Q: The target is UniProt protein C3NG28: MLIIIRPSGEIALKSPRSRRNFEHTLANNIRSVIKEGKIWRSQGVLFLEVNDNNKNIEELSKVFGIASFSPVMSIKSYNNNLEDIINKAKEVFAEIVKGKIFSVRAKRIGSHNFTSLDVQRKVGEALYPFSRGVNLENPEVEVFIEIRNDVAYFYYKIIKGPRGLPVGVAGKTVVLFSGGIDSPVATWMMMKRGSIPVILNFNLGGSVHRKFVLEELSVLRKWSGGHKLKLFIVNGTDVLIKLSQIEKRNRVVMLKRVMYKVAERLCDKANAKSITTGESLSQVSSQTMTNLYVTEYGIKYPIFRPLIGFDKEEIVELARKIGTYEYSIKLPEYCAISTKARTSVELDEVLKDEENLNIDYEKVLENSEVIEI

The starting nanobody, numbered sequentially like the target, is: EVQLVESGGGLVQPGGSLRLSCAASGFTFSRYYMSWVRQAPGKGLEWIGRIYTSGDTSYNPSLKSLVTISRDNSKNTLYLQMNSLRAEDTATYYCARMGRYLDDMFDIWGQGTTVTVSS

Folding the sequences together gives this model.
């Protein structure tokens, strides 16, 4: 089976050097995901030759950087012979248009003795006897002919990809991954922009928490373009004991500040340049504008919040699409921050508490369990 | 009224063993995770371990070989078994109820029981 893979439009708009790099990374990612097959680049598209099975189609649908792909039939035309194209189109499309209102779309790359309109008209004439008629605006089925130099490609399926950029082109980000609904979605969104996530999890729910985090990462692994996901599991209990000594209203923001500071050390260790969280503005009291400002105050890496403007229902819809929702909802309450928590902090008070607690962030990270998925 | 009361502390010789108890009242004990925490004289709080509602346990790695946490839900009692005690294990030992959420963890504490390890 031969497949034409169309890179995301954003890749096509890059400078020639950047476009070549992004297309190369995309090809490598596809090669890592599809266990057996031959892939090559040609004039702005990728070609993949692979065994015909539904698993390869499903896996390909999850590779960031793909706008769409189509299984094709092809014929090599030595002199760009239009008659050969018409005859092959009848062979491929006769059953597809049988009893249906159809249209033909054609495009050409290279120099030919005919126009795209010539192809559309002639193929349409040849297919009409099998059909119920032609309608260019509202066909029941649309068939496609793409002529690239001396080869013609024939298809009637266009399978959507996830778009975005190939995982690996945008460097690494450390993701604060609680395993609730939001953090897996934020991870997915960063991969969609070409970033490789390094996962940091504060485990407070024991083996059950660890189990569902691993299951969620196994789902996300299907979207990573063949890149392994590195997970750092930190025991958060020692931190929480220290936090029990400060005012209750300050504990959530202080916990998040500890997580951010441990994430800073992980950025240094993993050569990542940002920290990512699943936080949305005003979703809970700890995520007001003021509280988020205090949470990130003095952190040396940029904090990316890809969900900052998202409604909870929109996040849930994405989580279902990604496949992490069913595991996220099984997470124990002990692993979540209360939606009813009252959090109202002042910067100077939080900084004073932080100084007094004197947490060794490097040691917290050094005691982590490391897993590669 | 929610209460946690530790007992079983006292003087013990190096190499000895001791079992501490924590009697719980005023709440549904079987529905809560519980922890043991200690504080040596002049030192900060040190987490010993916790026990989940399933009976599973998680321990401070530095203490894992020395302690065993158990619970008896029919008696509303949490236990800490300590073995091969050393002078550095001299501390006040607290039991704590773990709240249902991260922002309300360790919401109820006992008064503590003192363990002195001395020859």
């Amino acid at each position: 089976m031969l497949i034409i893979i169309r890179p995301s439009g954003e890749i096509a708009l890059k400078s020639p050097r950047s476009r070549r790099n992004f297309e190369h990374t995309l090809a490598n990612n596809i090669r890592s995901v599809i266990k057996e097959g031959k892939i090559w680049r040609s004039q702005g598209v990728l070609f993949l030759e692979v065994n015909d099975n539904n698993k390869n189609i499903e896996e390909l649908s999850k590779v960031f950087g793909i706008a769409s792909f189509s299984p094709v039939m092809s014929i090599k035309s030595y002199n760009n012979n239009l008659e050969d194209i018409i005859n092959k189109a009848k062979e491929v499309f006769a059953e597809i248009v049988k009893g249906k209102i159809f249209s033909v779309r054609a495009k050409r790359i290279g120099s030919h003795n005919f126009t795209s309109l010539d192809v559309q008209r002639k193929v349409g004439e040849a297919l009409y006897p099998f059909s119920r008629g032609v309608n260019l605006e509202n066909p029941e089925v649309e068939v496609f002919i793409e002529i690239r130099n001396d080869v013609a490609y024939f298809y009637y399926k266009i399978i959507k990809g996830p778009r975005g950029l190939p995982v690996g082109v945008a460097g690494k980000t450390v993701v604060l991954f609680s395993g609730g609904i939001d953090s897996p979605v934020a991870t997915w969104m960063m991969m969609k922009r070409g970033s490789i996530p390094v996962i940091l999890n504060f485990n407070l729910g024991g083996s059950v928490h660890r189990k569902f985090v691993l299951e969620e990462l196994s789902v996300l692994r299907k979207w990573s373009g063949g890149h392994k996901l590195k997970l750092f599991i930190v025991n958060g209990t020692d931190v929480l004991i220290k936090l029990s000594q400060i005012e209750k209203r300050n504990r959530v923001v202080m916990l998040k500040r500890v997580m951010y500071k441990v994430a800073e050390r992980l950025c240094d260790k993993a050569n990542a340049k940002s920290i990512t969280t699943g936080e949305s503005l005003s979703q809970v009291s700890s995520q007001t504008m003021t509280n988020l400002y205090v949470t990130e105050y003095g952190i040396k890496y940029p904090i990316f919040r890809p969900l900052i403007g998202f409604d909870k229902e929109e996040i849930v819809e994405l989580a279902r699409k990604i496949g992490t929702y069913e595991y996220s909802i099984k997470l124990p309450e002990y692993c979540a921050i209360s939606t009813k928590a009252r959090t109202s902090v002042e910067l100077d008070e939080v900084l004073k508490d932080e100084e007094n607690l004197n947490i060794d962030y490097e040691k917290v990270l050094e005691n982590s369990e490391v897993i590669e998925i | 009224e929610v209460q946690l009361v530790e007992s079983g502390g006292g003087l013990v010789q190096p190499g000895g063993s001791l079992r501490l108890s924590c009697a719980a009242s005023g709440f549904t004990f079987s529905r809560y995770y519980m922890s043991w925490v200690r504080q040596a004289p002049g030192k900060g709080l040190e987490w010993i371990g916790r026990i989940y509602t399933s009976g599973d346990t998680s321990y401070n790695p530095s203490l894992k070989s020395l302690v065993t946490i158990s619970r008896d839900n029919s008696k509303n009692t949490l236990y800490l078994q300590m073995n091969s005690l050393r002078a550095e294990d001299t501390a006040t030992y607290y039991c704590a109820r773990m709240g249902r959420y991260l922002d309300d963890m360790f919401d109820i504490w006992g008064q503590g029981t003192t363990v002195t390890v001395s020859s």

A: All structures and binding effects discussed here are predictions, not measurements.

Q: Is the mutant with p.Met98Trp and p.Met105Ala, both in CDR3, predicted to strengthen or weaken binding?

A: To strengthen it, so it becomes the reference, the design later swaps build on. The starting nanobody has no reliable placement on the target. Now Trp98 rests against target Leu240 and Tyr334, while Ala105 only grazes target Leu240 and Arg251. The broad indole ring plausibly anchors the loop on a hydrophobic patch, though neither swap is tested alone.

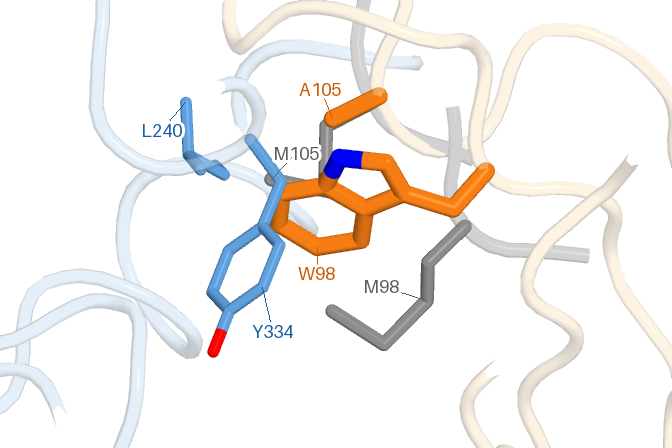
Swaps p.Met98Trp and p.Met105Ala, with old side chains gray, new ones orange, and target Leu240 and Tyr334 blue. Only one of the repeated predictions is pictured each time, with dashes for its possible hydrogen bonds; the text follows the consensus of the predictions, so the two can differ.

Q: Would skipping the mutant with p.Ser58Tyr, p.Asp103Ser and p.Ala105Leu mean missing a better binder?

A: No, predicted binding is about the same, and the reference stays. In CDR2, Tyr58 covers the target loop that serine only brushes and hydrogen-bonds to target Asn235. In CDR3, position 103 trades target Ser338 for Lys248, and Leu105 meets target Leu240. But the pose shifts, pulling binder Val37 and Leu45 off target Ile241, so gains and losses may cancel.

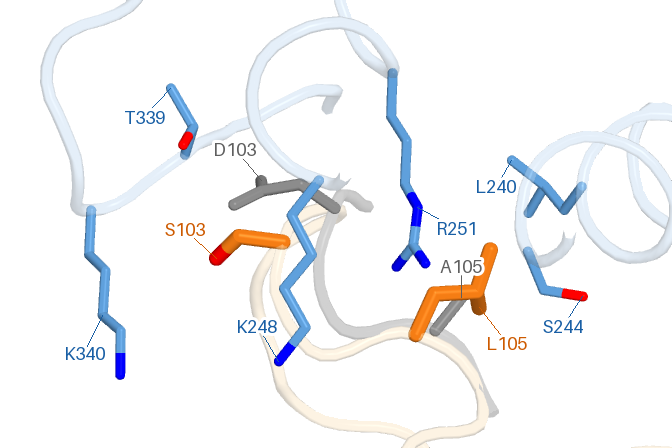
Swaps p.Asp103Ser and p.Ala105Leu with target Leu240 and Lys248, the old binder overlaid on the new pose.

Q: Would p.Ser54Glu, p.Ser58Asp and p.Asp103Ser make the nanobody bind any differently from the reference?

A: Yes, far more weakly in the prediction, so they are discarded. In the reference, Ser54 in CDR2 has no steady partner, Ser58 makes little contact, and Asp103 hydrogen-bonds to the backbone of target Ser338. The mutant has no dependable pose, so contacts cannot identify the cause.

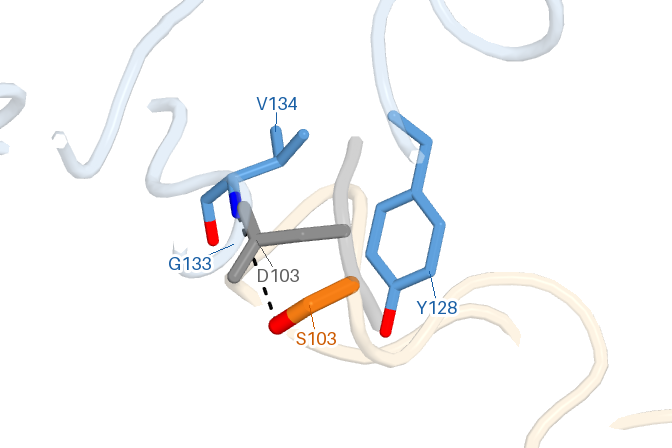
Swap p.Asp103Ser with target Tyr128, Gly133 and Val134, the old binder overlaid on the new pose.

Q: Compare the p.Arg50His, p.Tyr52His and p.Leu102Tyr mutant with the reference: which is expected to bind more tightly?

A: Neither, so the reference stands. In CDR2, Arg50's hydrogen bond to the backbone of target Leu204 disappears, while both histidines lie against target Tyr334. In CDR3, Tyr102 keeps leucine's contacts with target Leu204, Leu255 and Ile337 but loses Leu240. This looks like an even exchange.

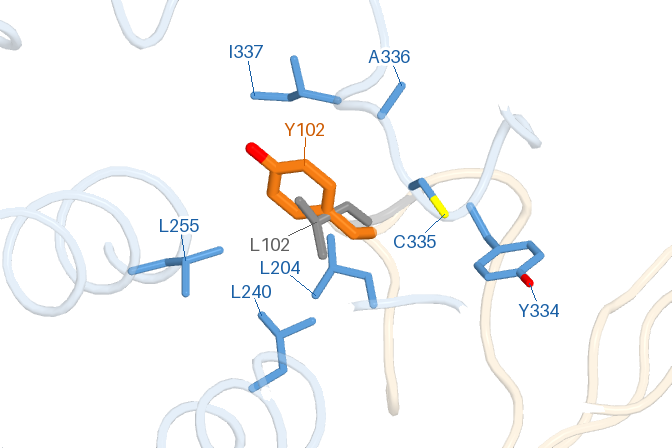
Swap p.Leu102Tyr with target Leu204, Leu240, Leu255 and Ile337.

Q: Are p.Ser58Asp, p.Asp103Ser and p.Ala105Leu together predicted to strengthen or weaken binding?

A: Neither, and the reference is unchanged. Asp58 gains hydrogen bonds to target Asn235 and Thr237, Ser103 bonds to target Arg251 and Thr339 instead of Ser338, and Leu105 reaches target Leu240 and Ser244. The pose shifts, again costing framework contacts with target Ile241. Two of these swaps also appear in the Glu54 mutant, suggesting that Glu54 is harmful there or Leu105 compensates here.

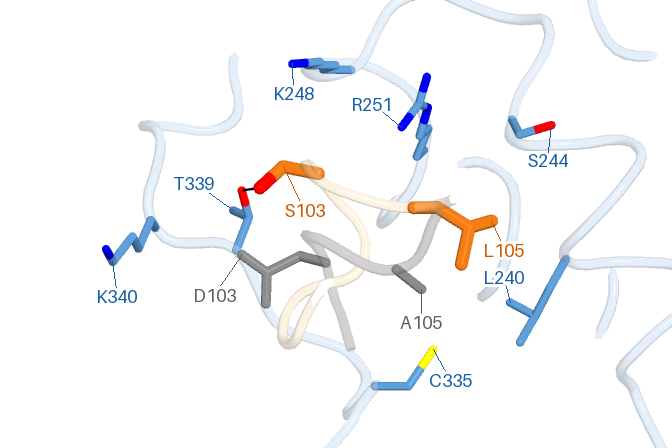
Swaps p.Asp103Ser and p.Ala105Leu with target Leu240, Ser244, Arg251 and Thr339.

Q: Would skipping the mutant with p.Ser54Thr, p.Ser58His, p.Asp103Glu, p.Ala105Leu and p.Phe106Met mean missing a better binder?

A: Yes, predicted binding is far stronger, and this becomes the reference. In a shifted pose, Thr54 and His58 gain hydrogen bonds to target Ser207 and Asp238, respectively. Glu103, longer than aspartate, lies along target Lys248 and bonds to the backbone of target Lys340 and Ala341. Leu105 settles against target Leu240 and Ser244, while Met106 in CDR3 gives up most of phenylalanine's packing. Engaging both CDR2 and CDR3 may explain the gain, but no single swap can take the credit.

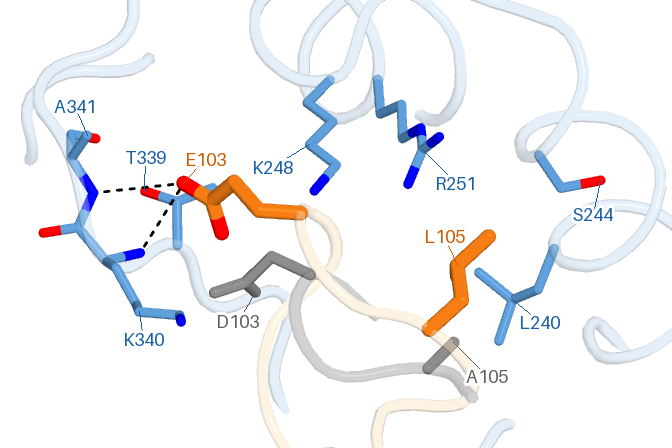
Swaps p.Asp103Glu and p.Ala105Leu with target Leu240, Ser244, Lys248 and Lys340, the old binder overlaid on the new pose.

Q: Would p.Leu102Ile alone change binding?

A: Essentially no change is predicted, so Leu102 stays. Isoleucine keeps the contacts with target Arg251 and Val252 and adds Leu240 and Leu255. The hydrogen bonds to target Arg251 and Ser338 use the binder's backbone, which may be why a similar side chain serves equally well.

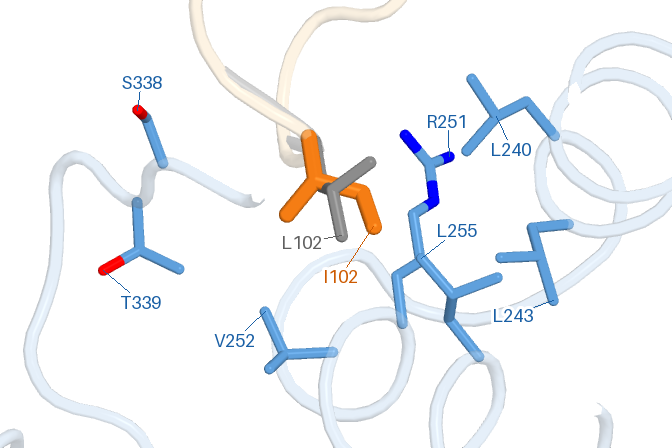
Swap p.Leu102Ile with target Leu240, Arg251, Val252 and Leu255.

Q: Which binds more tightly, the reference or the mutant with p.Arg50Tyr, p.Leu102Ile and p.Met106Phe?

A: The reference is predicted to, and it remains. Ile102 behaves as before, and Phe106 sits against target Ile241 and Ser244, where methionine contributes little. Tyr50 replaces arginine's hydrogen bonds to target Leu204 and Thr237 with ones to Asn235 and Asp238, while binder Tyr33 loses its backbone bond to target Tyr334. Since Ile102 alone is neutral, suspicion falls on the other swaps or the combination.

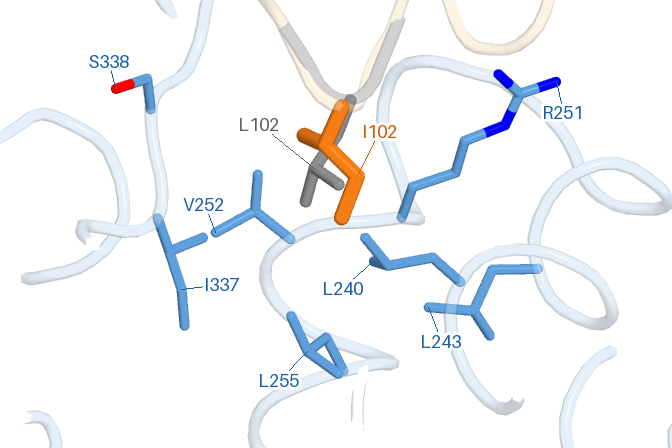
Swap p.Leu102Ile with target Leu240, Arg251, Val252 and Ser338.

Q: Is p.Glu103Asn predicted to strengthen or weaken binding?

A: Neither, so Glu103 stays. Asparagine loses the bonds to the backbone of target Lys340 and Ala341, gains one to that of Lys248, and keeps its own backbone bond to target Arg251. Despite these basic neighbors, a negative charge seems unnecessary here.

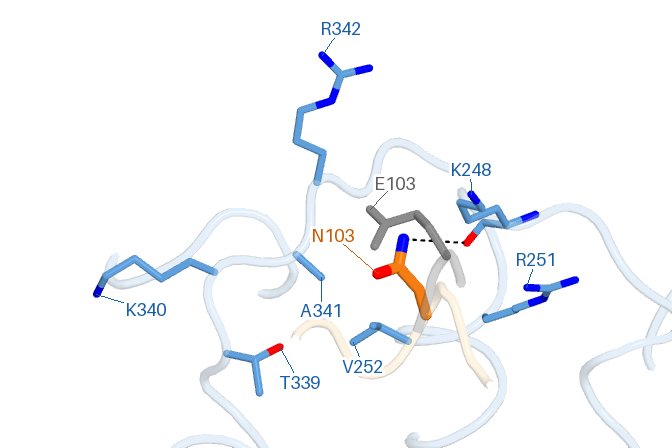
Swap p.Glu103Asn with target Lys248, Arg251, Lys340 and Ala341.

Q: If I skip the mutant with p.Gly99Ser and p.Met106Phe, do I miss a better binder?

A: No, predicted binding probably declines, so the reference holds. Position 99 in CDR3 only skims target Tyr334 either way. Phe106 makes fuller contact with target Ile241, while binder Asp56 loses its packing against target Ser207. These small differences offer no clear explanation.

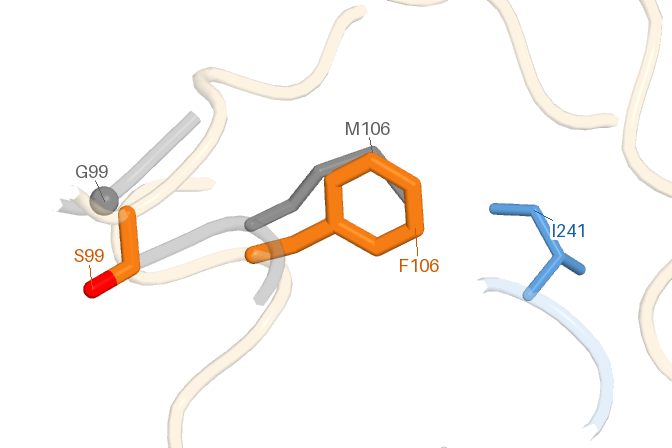
Swaps p.Gly99Ser and p.Met106Phe with target Ile241.

Q: Would p.Gly99Ser with p.Leu102Ile bind any differently from the reference?

A: Yes, it is predicted to bind far more weakly, and neither swap is kept. The reference's hold on target Arg251, Val252 and Ser338 through Leu102 gives way to an uncertain pose. Ile102 alone is tolerated, so Ser99 or the pairing is suspect. Glycine may allow a loop shape that serine strains.

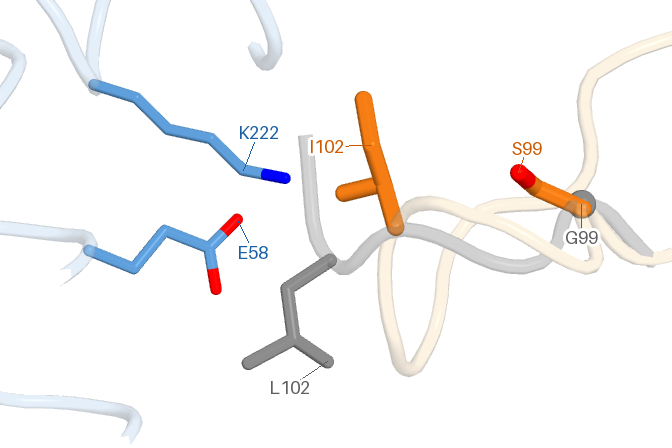
Swaps p.Gly99Ser and p.Leu102Ile with target Glu58 and Lys222, the old binder overlaid on the new pose.

Q: Compare p.Thr54Val with the reference: which is expected to bind more tightly?

A: The mutant, which becomes the reference. Valine resembles threonine in shape but has a methyl in place of the hydroxyl. It gives up the hydrogen bond to target Ser207 and nestles against target Val208, while binder Leu102 gains contact with target Leu255. Nonpolar packing may be worth more here than a hydrogen bond that competes with water.

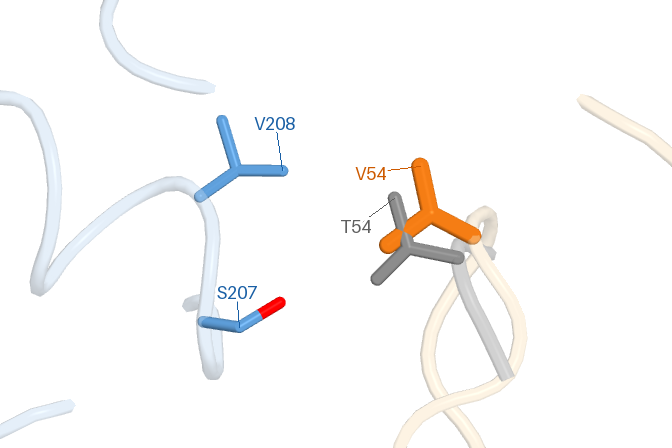
Swap p.Thr54Val with target Ser207 and Val208.

Q: Are p.Tyr33Ile and p.Trp98Val together predicted to strengthen or weaken binding?

A: To weaken it greatly, so both aromatics stay. Trp98 spans target Thr237, Leu240, Ile241 and Tyr334, whereas Val98 makes no lasting contact. In CDR1, Ile33 still touches target Tyr334 but loses the backbone bond to it and the contact with target Gly205. The smaller side chains seem unable to cover this surface, though their separate effects are unknown.

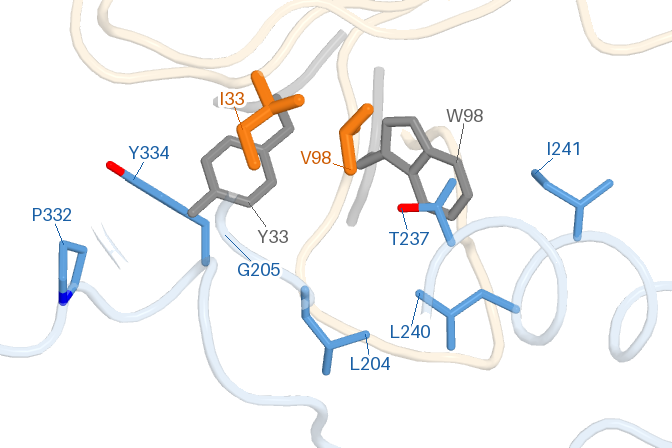
Swaps p.Tyr33Ile and p.Trp98Val with target Gly205, Thr237, Leu240, Ile241 and Tyr334.

Q: Would leaving out p.His58Asn mean missing a better binder?

A: No, computed binding is about the same, and His58 stays. Asparagine loses histidine's hydrogen bonds to target Asn235 and Asp238, while binder Glu103 gains a salt bridge to target Arg342. Those bonds may matter little, or the bridge may compensate.

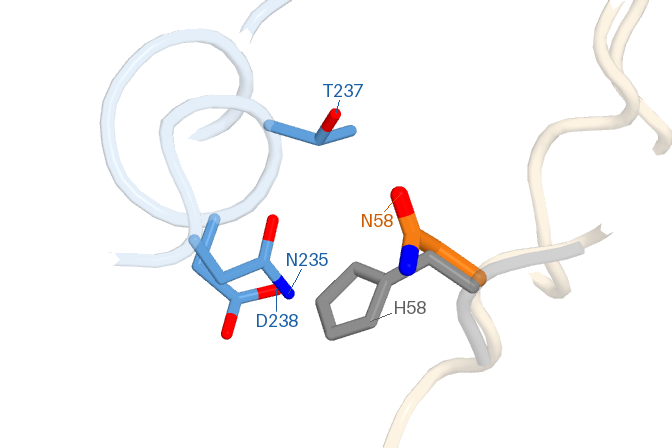
Swap p.His58Asn with target Asn235, Thr237 and Asp238.

Q: Which design comes out best overall?

A: The one carrying p.Ser54Val, p.Ser58His, p.Met98Trp, p.Asp103Glu, p.Met105Leu and p.Phe106Met, predicted to bind far better than the start: EVQLVESGGGLVQPGGSLRLSCAASGFTFSRYYMSWVRQAPGKGLEWIGRIYTVGDTHYNPSLKSLVTISRDNSKNTLYLQMNSLRAEDTATYYCARWGRYLEDLMDIWGQGTTVTVSS

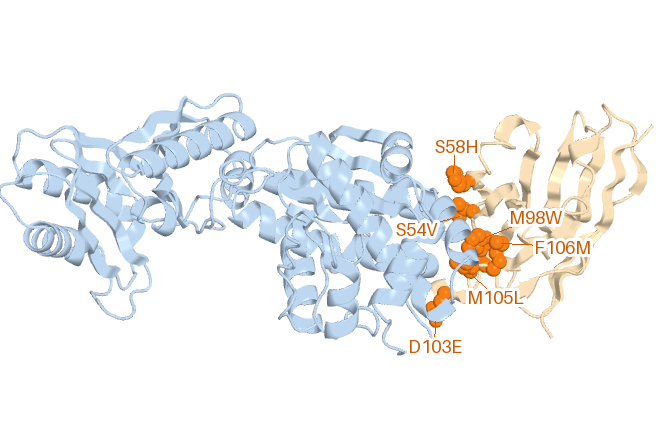
The final complex, with the target pale blue, the binder pale orange and side chains that differ from the start as orange spheres.

Q: What does this target want from a binder?

A: The predictions favor a hydrophobic center, with binder aromatics Tyr33 and Trp98 against target Tyr334, and Trp98 also covering target Leu240 and Ile241. Beside them, leucine or isoleucine at binder position 102 fits against target Val252 and Leu255, and binder Leu105 meets target Leu240. At binder position 54, they prefer valine to threonine, next to target Val208.

Polar contacts surround this center. Binder Arg50 and Asp56 hydrogen-bond to target Thr237 and Ser207, respectively, binder Arg31 and Arg100 pair with target Glu333, and binder Asp104 pairs with target Lys248. Binder positions 58 and 103 are more forgiving, each accepting asparagine.

The predictions disfavor shrinking both central aromatics. They also suggest caution with Ser99, Glu54, Tyr50 and a return to Phe106 in the binder, although each is seen only alongside other swaps.